Engineering a nanobody against fungal gluconokinase

The target was a fungal gluconokinase, an enzyme that phosphorylates gluconate. Its binding site combined a helical surface of mixed nonpolar and polar residues with a neighbouring, largely hydrophobic loop.

Target sequence: MAVKPVLIVVMGVSGTGKSTLGKALANSYGFPFIDGDDLHPKSNVEKMSAGFPLTDTDREPWLELIRTTVEHKCVELEHHQRGQEGPTTSETNGPGNDERRRVGVVVGCSALKKYYRDILRGKRKEVASDEAVLPEHLEPPHSDLLPTFFVFIKGQKQVLFDRMQNRKGHFMKASMLESQLNTLEDPEGEDGVVVVNLEDSTEQQVAMARERLEDVGI

Starting nanobody: QVQLVESGGGSVQAGGSLRLSCAASGVTSSIIEMGWFRQAPGKQREFVAAIYVISGITYYADSVKGRFTITRDNAKNTMYLQMDSLKPEDTAVYYCNAKAALSDSRSVEYWGQGTQVTVSS

Predicted complex (target, then binder):
Amino acid sequence: MAVKPVLIVVMGVSGTGKSTLGKALANSYGFPFIDGDDLHPKSNVEKMSAGFPLTDTDREPWLELIRTTVEHKCVELEHHQRGQEGPTTSETNGPGNDERRRVGVVVGCSALKKYYRDILRGKRKEVASDEAVLPEHLEPPHSDLLPTFFVFIKGQKQVLFDRMQNRKGHFMKASMLESQLNTLEDPEGEDGVVVVNLEDSTEQQVAMARERLEDVGI
Amino acid sequence: QVQLVESGGGSVQAGGSLRLSCAASGVTSSIIEMGWFRQAPGKQREFVAAIYVISGITYYADSVKGRFTITRDNAKNTMYLQMDSLKPEDTAVYYCNAKAALSDSRSVEYWGQGTQVTVSS
């Protein structure tokens, strides 16, 4: 039975270490890591550079692009793996060691709303787009072809604010945290969501994420 | 895409009071923080006070604690600085500042034109 590729999204508010955990988790699985912010279409980058906030409509093609980029990457990784197993490595059912490596990608993305998480899960959505950059020949992905899981970095609201308020000269940085906490739709209880603790070390967070991801089907 | 307009500056004798206002217009729903800075002649601009829009939590520079009070009227998108027990060293141009969220990871700051406060001995 072929093992499906996997998308793992490391999510949470600013200041929780999504990039740090995401890179460490990716390394532990032998997966590449992608920062979702690097995939904003030009129109979003230009809008932010002009000082205008992004809307949910602006985010839709971005989130779809993250999903389709991962799908293409997983196909590429599967083909590369087969290329390295060419004529000198048997694909037959001969006796001996038959190693199969699951492919996957870890993405860092705040994914604050359930709507955003559903787009990343590959649930079908019509994209109303004046400036979307979806290639015309790509169909929307099907969720059952790329199982998708979220690693939520959770901290108590009071701990998050206390950390920001205790830093010398950094009063102004906590306002982004406040905005994100106000936007966050709690992901706990959704299928495919596992939790790690903000206050744990990166090594502890990786261990917990792997254990809990194995419990839900990785 | 946020405009800030200060008012309420002027001259007062030491021990007096003034109330500054800052009205925000434009894409005001994106504002997450507002505050006041000041700059005296020959000195660097310094922080005075700030208020977080969602929680209403306030912060003050040590030099103004207990004398200045920042408040915000959410309905009017207007921030106020009540300045009591004014000292000559409070003389400066006072600037309104706002921080607006552009995405979950990016923000931008806007500044007003400044309003002069002069405290004579």
């Amino acid at each position: 039975m072929a093992v499906k590729p996997v998308l793992i999204v490391v999510m949470g508010v600013s200041g929780t270490g999504k990039s740090t955990l995401g890179k460490a988790l990716a390394n532990s699985y032998g997966f590449p890591f992608i920062d979702g912010d690097d995939l904003h279409p030009k129109s979003n980058v230009e809008k932010m550079s002009a000082g205008f906030p992004l809307t949910d409509t602006d985010r839709e093609p971005w989130l779809e692009l993250i999903r389709t980029t991962v799908e293409h990457k997983c196909v590429e990784l599967e083909h590369h793996q087969r290329g390295q197993e060419g004529p000198t490595t048997s694909e037959t059912n001969g006796p001996g060691n038959d190693e199969r490596r699951r492919v996957g990608v870890v993405v860092g993305c705040s994914a604050l709303k359930k709507y955003y998480r559903d787009i990343l899960r590959g649930k079908r959505k019509e994209v109303a787009s004046d400036e979307a950059v979806l290639p015309e020949h790509l169909e929307p992905p099907h969720s059952d072809l790329l199982p998708t899981f979220f690693v939520f970095i959770k901290g108590q609201k009071q701990v998050l604010f206390d950390r920001m308020q205790n830093r010398k000269g950094h009063f102004m940085k906590a306002s982004m945290l406040e905005s994100q906490l106000n936007t966050l739709e709690d992901p706990e209880g959704e299928d495919g969501v596992v939790v790690v603790n903000l206050e744990d070390s990166t090594e502890q967070q990786v261990a917990m994420a792997r254990e809990r991801l194995e419990d839900v089907g990785i | 895409q946020v405009q800030l307009v200060e008012s309420g500056g002027g001259s007062v004798q030491a021990g007096g009071s003034l109330r500054l206002s800052c009205a925000a217009s434009g894409v005001t729903s994106s504002i997450i923080e507002m505050g006041w800075f000041r700059q005296a002649p020959g000195k660097q601009r310094e922080f005075v006070a700030a208020i977080y829009v969602i929680s209403g939590i306030t912060y003050y520079a040590d030099s103004v604690k207990g004398r200045f009070t920042i408040t915000r009227d959410n309905a009017k998108n207007t921030m106020y600085l009540q300045m009591d027990s004014l000292k000559p060293e409070d003389t400066a141009v006072y600037y309104c500042n706002a921080k607006a969220a552009l995405s979950d990871s990016r923000s931008v700051e806007y500044w007003g034109q400044g309003t002069q406060v002069t405290v004579s001995s």

All structures and binding effects described here were computed, not measured. Numbering is sequential along each chain, rather than by an antibody scheme.

In the starting model, the binder's CDR1 and CDR2 met the target helix around S175, while CDR3 lay against the target's G51–L54 loop. Each mutant was built on and compared with the template, the best design up to that point.

1. Mutant I32->S/Y52->I had far lower predicted affinity than the template. In CDR1, I32 had rested on target S175, M176 and S179; in CDR2, Y52 had covered target A174, S175 and E178. The mutant could not be placed reliably. Poorer packing along the helix was a plausible cause, although neither replacement was tested alone.

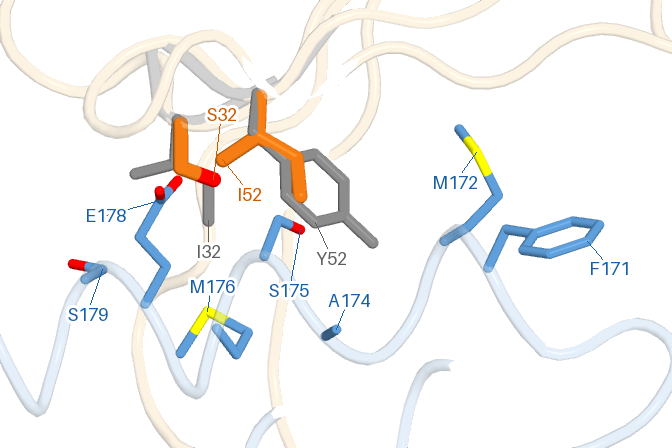
I32->S/Y52->I laid onto the template's pose near target F171, S175, M176 and E178, with old side chains gray, new ones orange and target residues blue. Here and below, any dashes link polar atoms that lie close in one sampled model; the text counts only contacts that most of the models share.

2. The S30->A/S103->T replacements compromised predicted affinity. S30 in CDR1 had touched target P53, while S103 in CDR3 had only grazed target M48, L54, R59 and M176. No dependable complex emerged, and these modest contacts did not explain the loss.

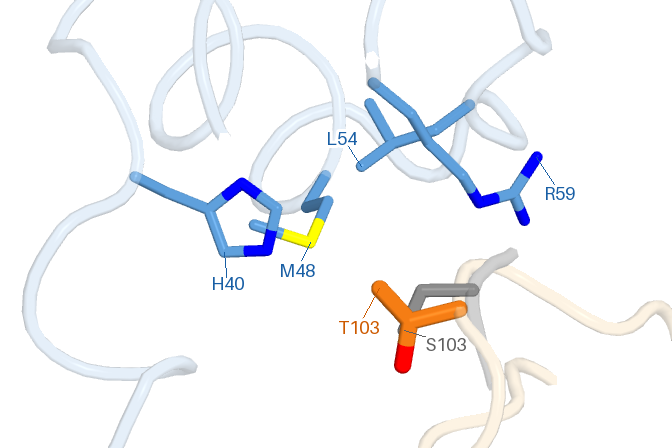
S103->T beside target H40, M48, L54 and R59.

3. The binder with I32->N/S103->T was expected to bind far less avidly than the template. Its binding mode was uncertain, but the polar amide of asparagine probably substituted poorly for isoleucine against target M176. The CDR3 replacement may also have contributed.

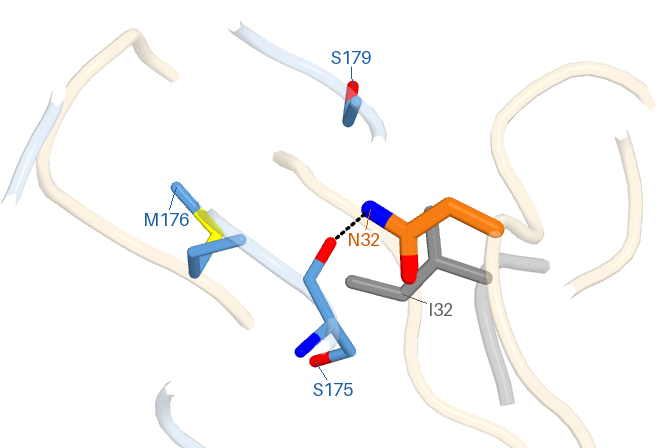
I32->N beside target S175, M176 and S179.

4. I54->V/S105->D was predicted to render the binder less potent at binding. I54 in CDR2 had contacted target E178, S179 and N182, and S105 in CDR3 had hydrogen-bonded to target D37. Without a trustworthy structure, repulsion between the new aspartate and that acid remained an inference, as did any cost of the shorter valine.

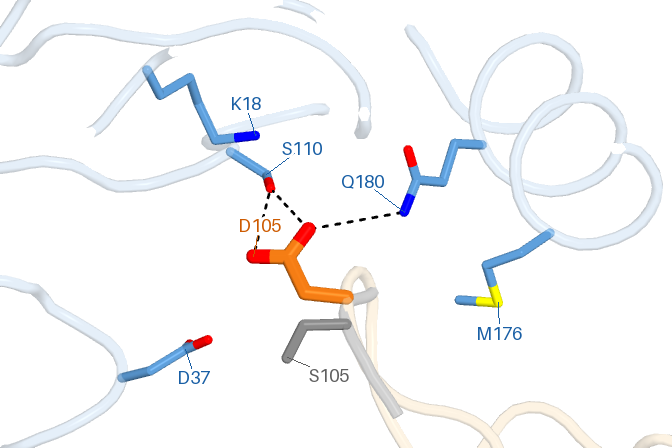
S105->D near target K18, D37, S110 and Q180.

5. Modelled with the target, Y52->R/S103->T was a weaker binder. It found no well-defined orientation. Flexible, charged arginine may have covered target A174 and S175 less well than the tyrosine ring, but S103->T, present in two earlier losses, could equally have been responsible.

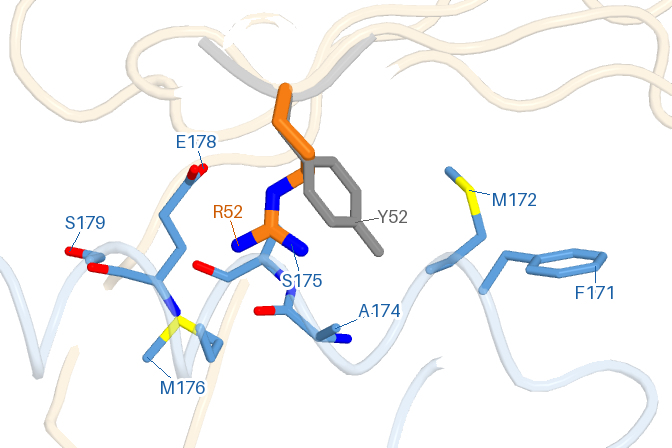
Y52->R laid onto the template's pose near target F171, A174, S175 and E178.

6. With Y59->L, computed affinity held. This CDR2 position gave up a hydrogen bond and packing with target Q165 for nonpolar contact with target F171, while binder Q1 gained a backbone hydrogen bond to target G51. The gains and losses apparently balanced, and the template was retained.

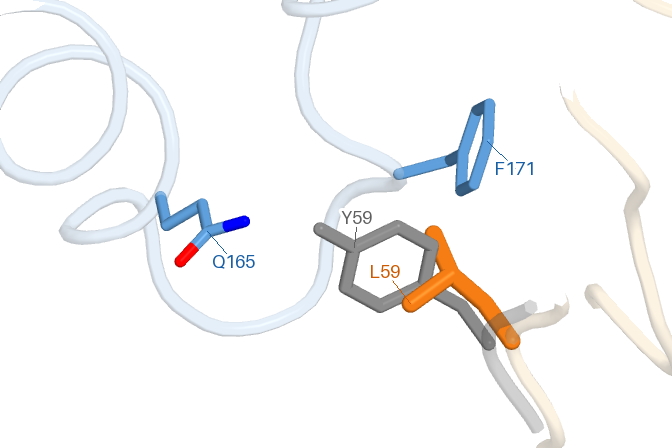
Y59->L beside target Q165 and F171.

7. Mutant Y52->F/R106->H had higher predicted affinity and became the template. Binder F52 lost tyrosine's hydrogen bond to the target F171 backbone but still covered target A174, S175 and E178, suggesting that the ring mattered more than its hydroxyl. In CDR3, H106 met target M48 as arginine had. The contacts did not reveal which replacement helped.

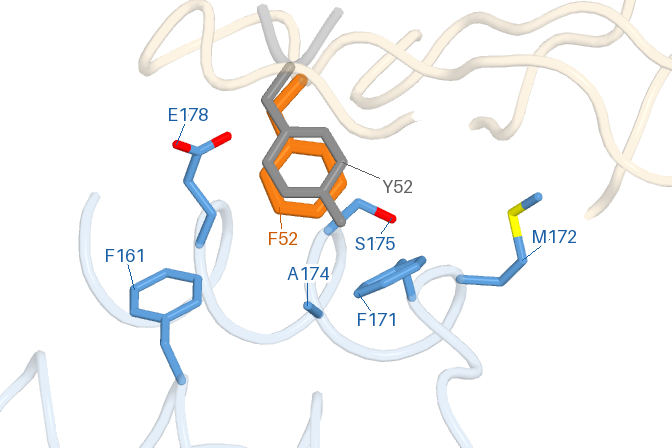
Y52->F near target F171, A174, S175 and E178.

8. The E33->A replacement boosted predicted affinity and was carried forward. The CDR1 glutamate had hydrogen-bonded to target S175, which alanine scarcely reached; the bond between binder Y59 and target Q165 also disappeared. Stripping water from a carboxylate is costly, so removing a charge that lacked a salt bridge to the target may have outweighed these losses.

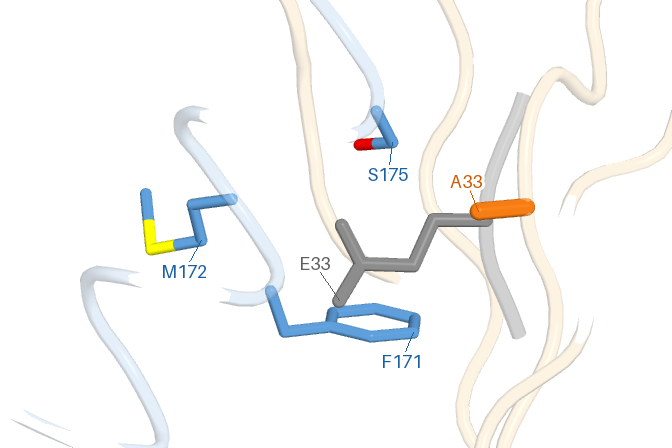
E33->A beside target F171, M172 and S175.

9. The binder with I32->A/I54->V was expected to bind far less avidly. A32 kept contact with target S175 but lost M176 and S179, and binder K99 lost its hydrogen bond to the target M172 backbone. New contacts, including those from V54 to target E178, did not compensate. All three mutants lacking I32 had fared very poorly, implicating its nonpolar bulk, although each carried a second replacement.

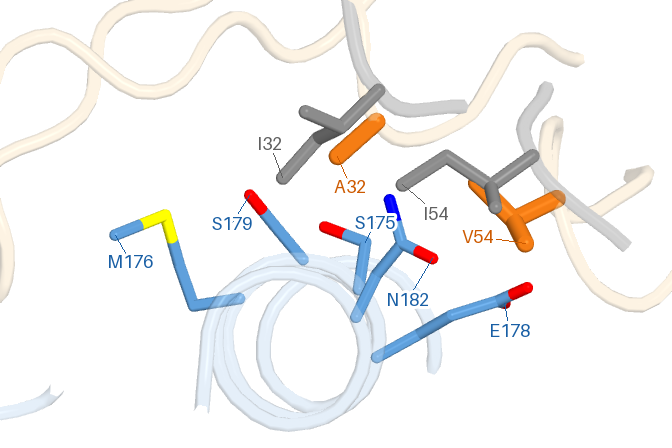
I32->A/I54->V along target S175, M176, E178, S179 and N182.

10. K99->P was predicted to make the binder more potent at binding, and entered the template. At the base of CDR3, lysine had contacted target M172 and hydrogen-bonded to its backbone. Proline surrendered that bond but nestled against target F171, M172 and S175, while binder framework residue F37 also reached F171. A compact, uncharged ring apparently suited this largely hydrophobic patch.

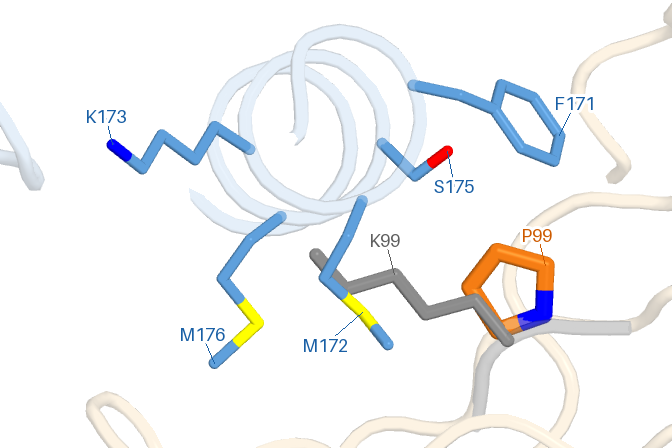
K99->P near target F171, M172 and S175.

11. In the model, L102->S was a much weaker binder. The CDR3 leucine had fitted against target M48, G51, F52 and P53, with a backbone hydrogen bond to target L54. Small, polar serine gave no reliable complex, suggesting that leucine served as a hydrophobic anchor.

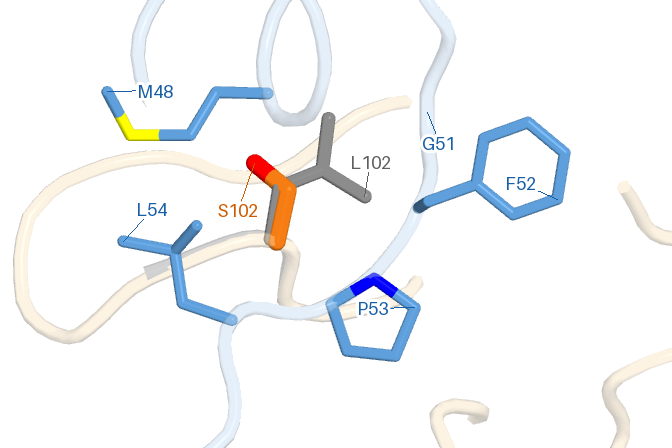
L102->S beside target M48 and G51–L54.

12. As a result of V27->A/G35->D, both in CDR1, predicted affinity decreased sharply. V27 had leaned on target F52 and G35 had skimmed target F171, but neither new residue kept a consistent contact. Binder F37 and P99 both lost their packing against target F171, so the added carboxylate may have disrupted that nonpolar cluster.

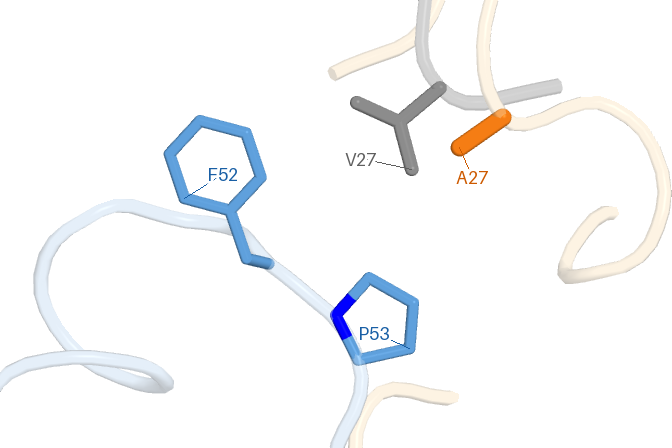
V27->A beside target F52 and P53.

13. Mutant D104->H had predicted affinity similar to the template's and was not retained. The CDR3 aspartate's salt bridge to target R59 became a hydrogen bond, while histidine added packing against target R59 and Y116. Broader contact plausibly offset the lost charge pairing.

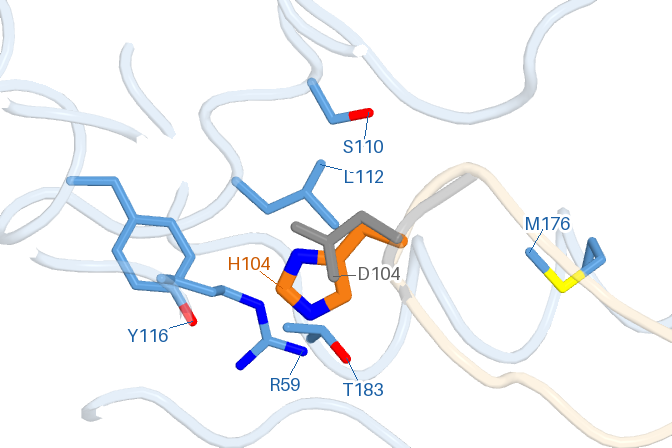
D104->H near target R59, L112 and Y116.

14. The L102->K replacement severely compromised predicted affinity. No convincing arrangement replaced leucine's fit against target M48 and the adjoining loop. Together with the serine result, this suggested that length alone was insufficient and that the pocket preferred a nonpolar side chain.

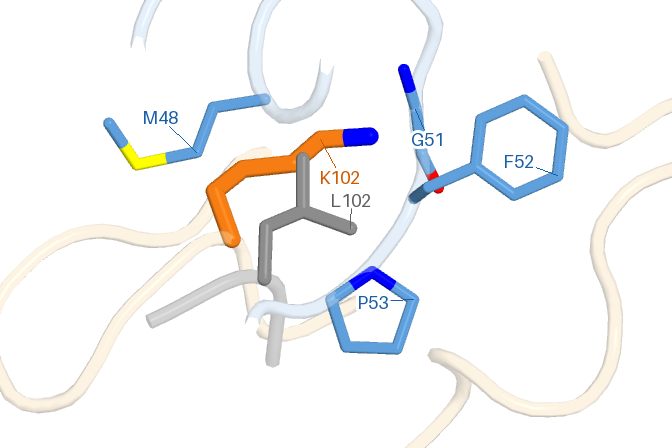
L102->K beside target M48, G51, F52 and P53.

15. The binder with L102->W/V108->W was expected to bind far less avidly. Its placement was unresolved. Tryptophan is hydrophobic but may have been too large for leucine's pocket. Added bulk at CDR3 position 108, where valine had only brushed target M172, could also have interfered.

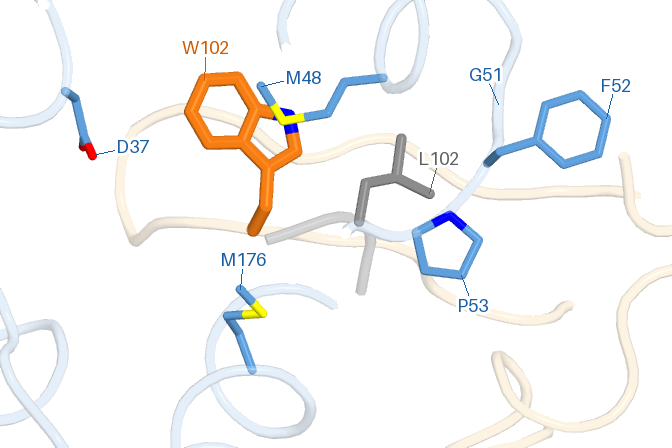
L102->W laid onto the template's pose near target M48, G51, F52 and P53.

16. S105->A/V108->M left the binder about equally potent in predicted binding, and the template stood. A105 lost the hydrogen bond to target D37, while M108 made only glancing contact with target G51 and M172. That bond therefore seemed dispensable, unless methionine masked its loss.

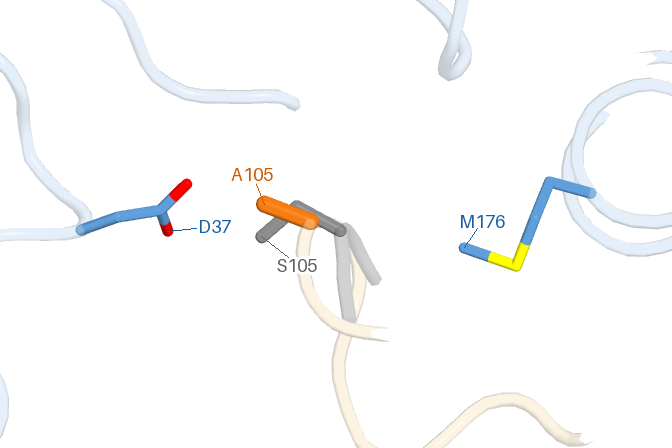
S105->A beside target D37 and M176.

17. Modelled in the complex, A101->Q/D104->E was a stronger binder and became the template. In CDR3, A101 had hardly reached the target, whereas Q101 lay against target M176 and hydrogen-bonded to target S179 and Q180. E104 preserved the salt bridge to target R59 and added packing against target S110 and Q180. Longer polar side chains appeared to fit better, though their separate contributions were unknown.

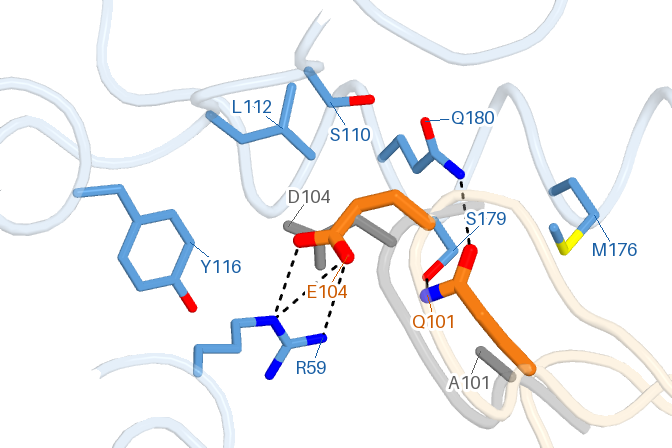
A101->Q/D104->E near target R59, S110, M176, S179 and Q180.

18. As a result of V27->R/S55->D, computed affinity decreased. R27 still contacted target F52, as valine had. In CDR2, however, S55 had hydrogen-bonded to target E178, and aspartate put a negative charge beside that acid. Repulsion was the likelier explanation, although the replacements were not separated.

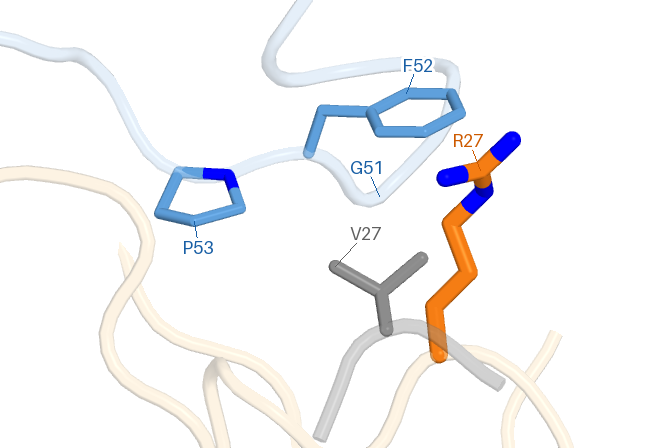
V27->R beside target G51, F52 and P53.

The best design was mutant 17, which carried E33->A/Y52->F/K99->P/A101->Q/D104->E/R106->H. It was predicted to bind far better than the starting nanobody, and its interface was modelled with confidence.

Final nanobody: QVQLVESGGGSVQAGGSLRLSCAASGVTSSIIAMGWFRQAPGKQREFVAAIFVISGITYYADSVKGRFTITRDNAKNTMYLQMDSLKPEDTAVYYCNAPAQLSESHSVEYWGQGTQVTVSS

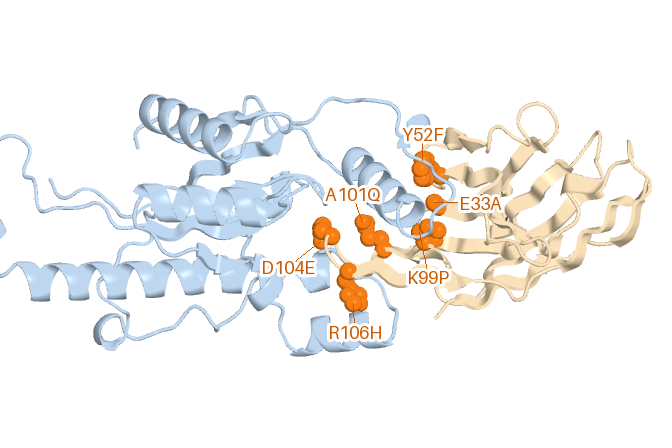
The final complex, with the target pale blue, the binder pale orange and side chains that differ from the start shown as orange spheres.

Overall, the predictions favored nonpolar anchors of the right size: leucine at binder position 102 against target M48 and the G51–L54 loop and, on less direct evidence, isoleucine at 32 and an aromatic ring at 52 along the helix. Near target F171 and M172, they favored compact, uncharged binder residues, with alanine at 33 and proline at 99, even at the expense of hydrogen bonds.

The favored polar residues had complementary partners: binder Q101 with target S179 and Q180, binder E104 with target R59, and binder S55 with target E178. Binder positions 59, 104 and 105 tolerated some change. The predictions argued most clearly against polar or charged residues at 102. Paired replacements also cautioned against excess bulk there, smaller or polar residues at 32, threonine at 103, and acidic side chains beside target D37, F171 or E178.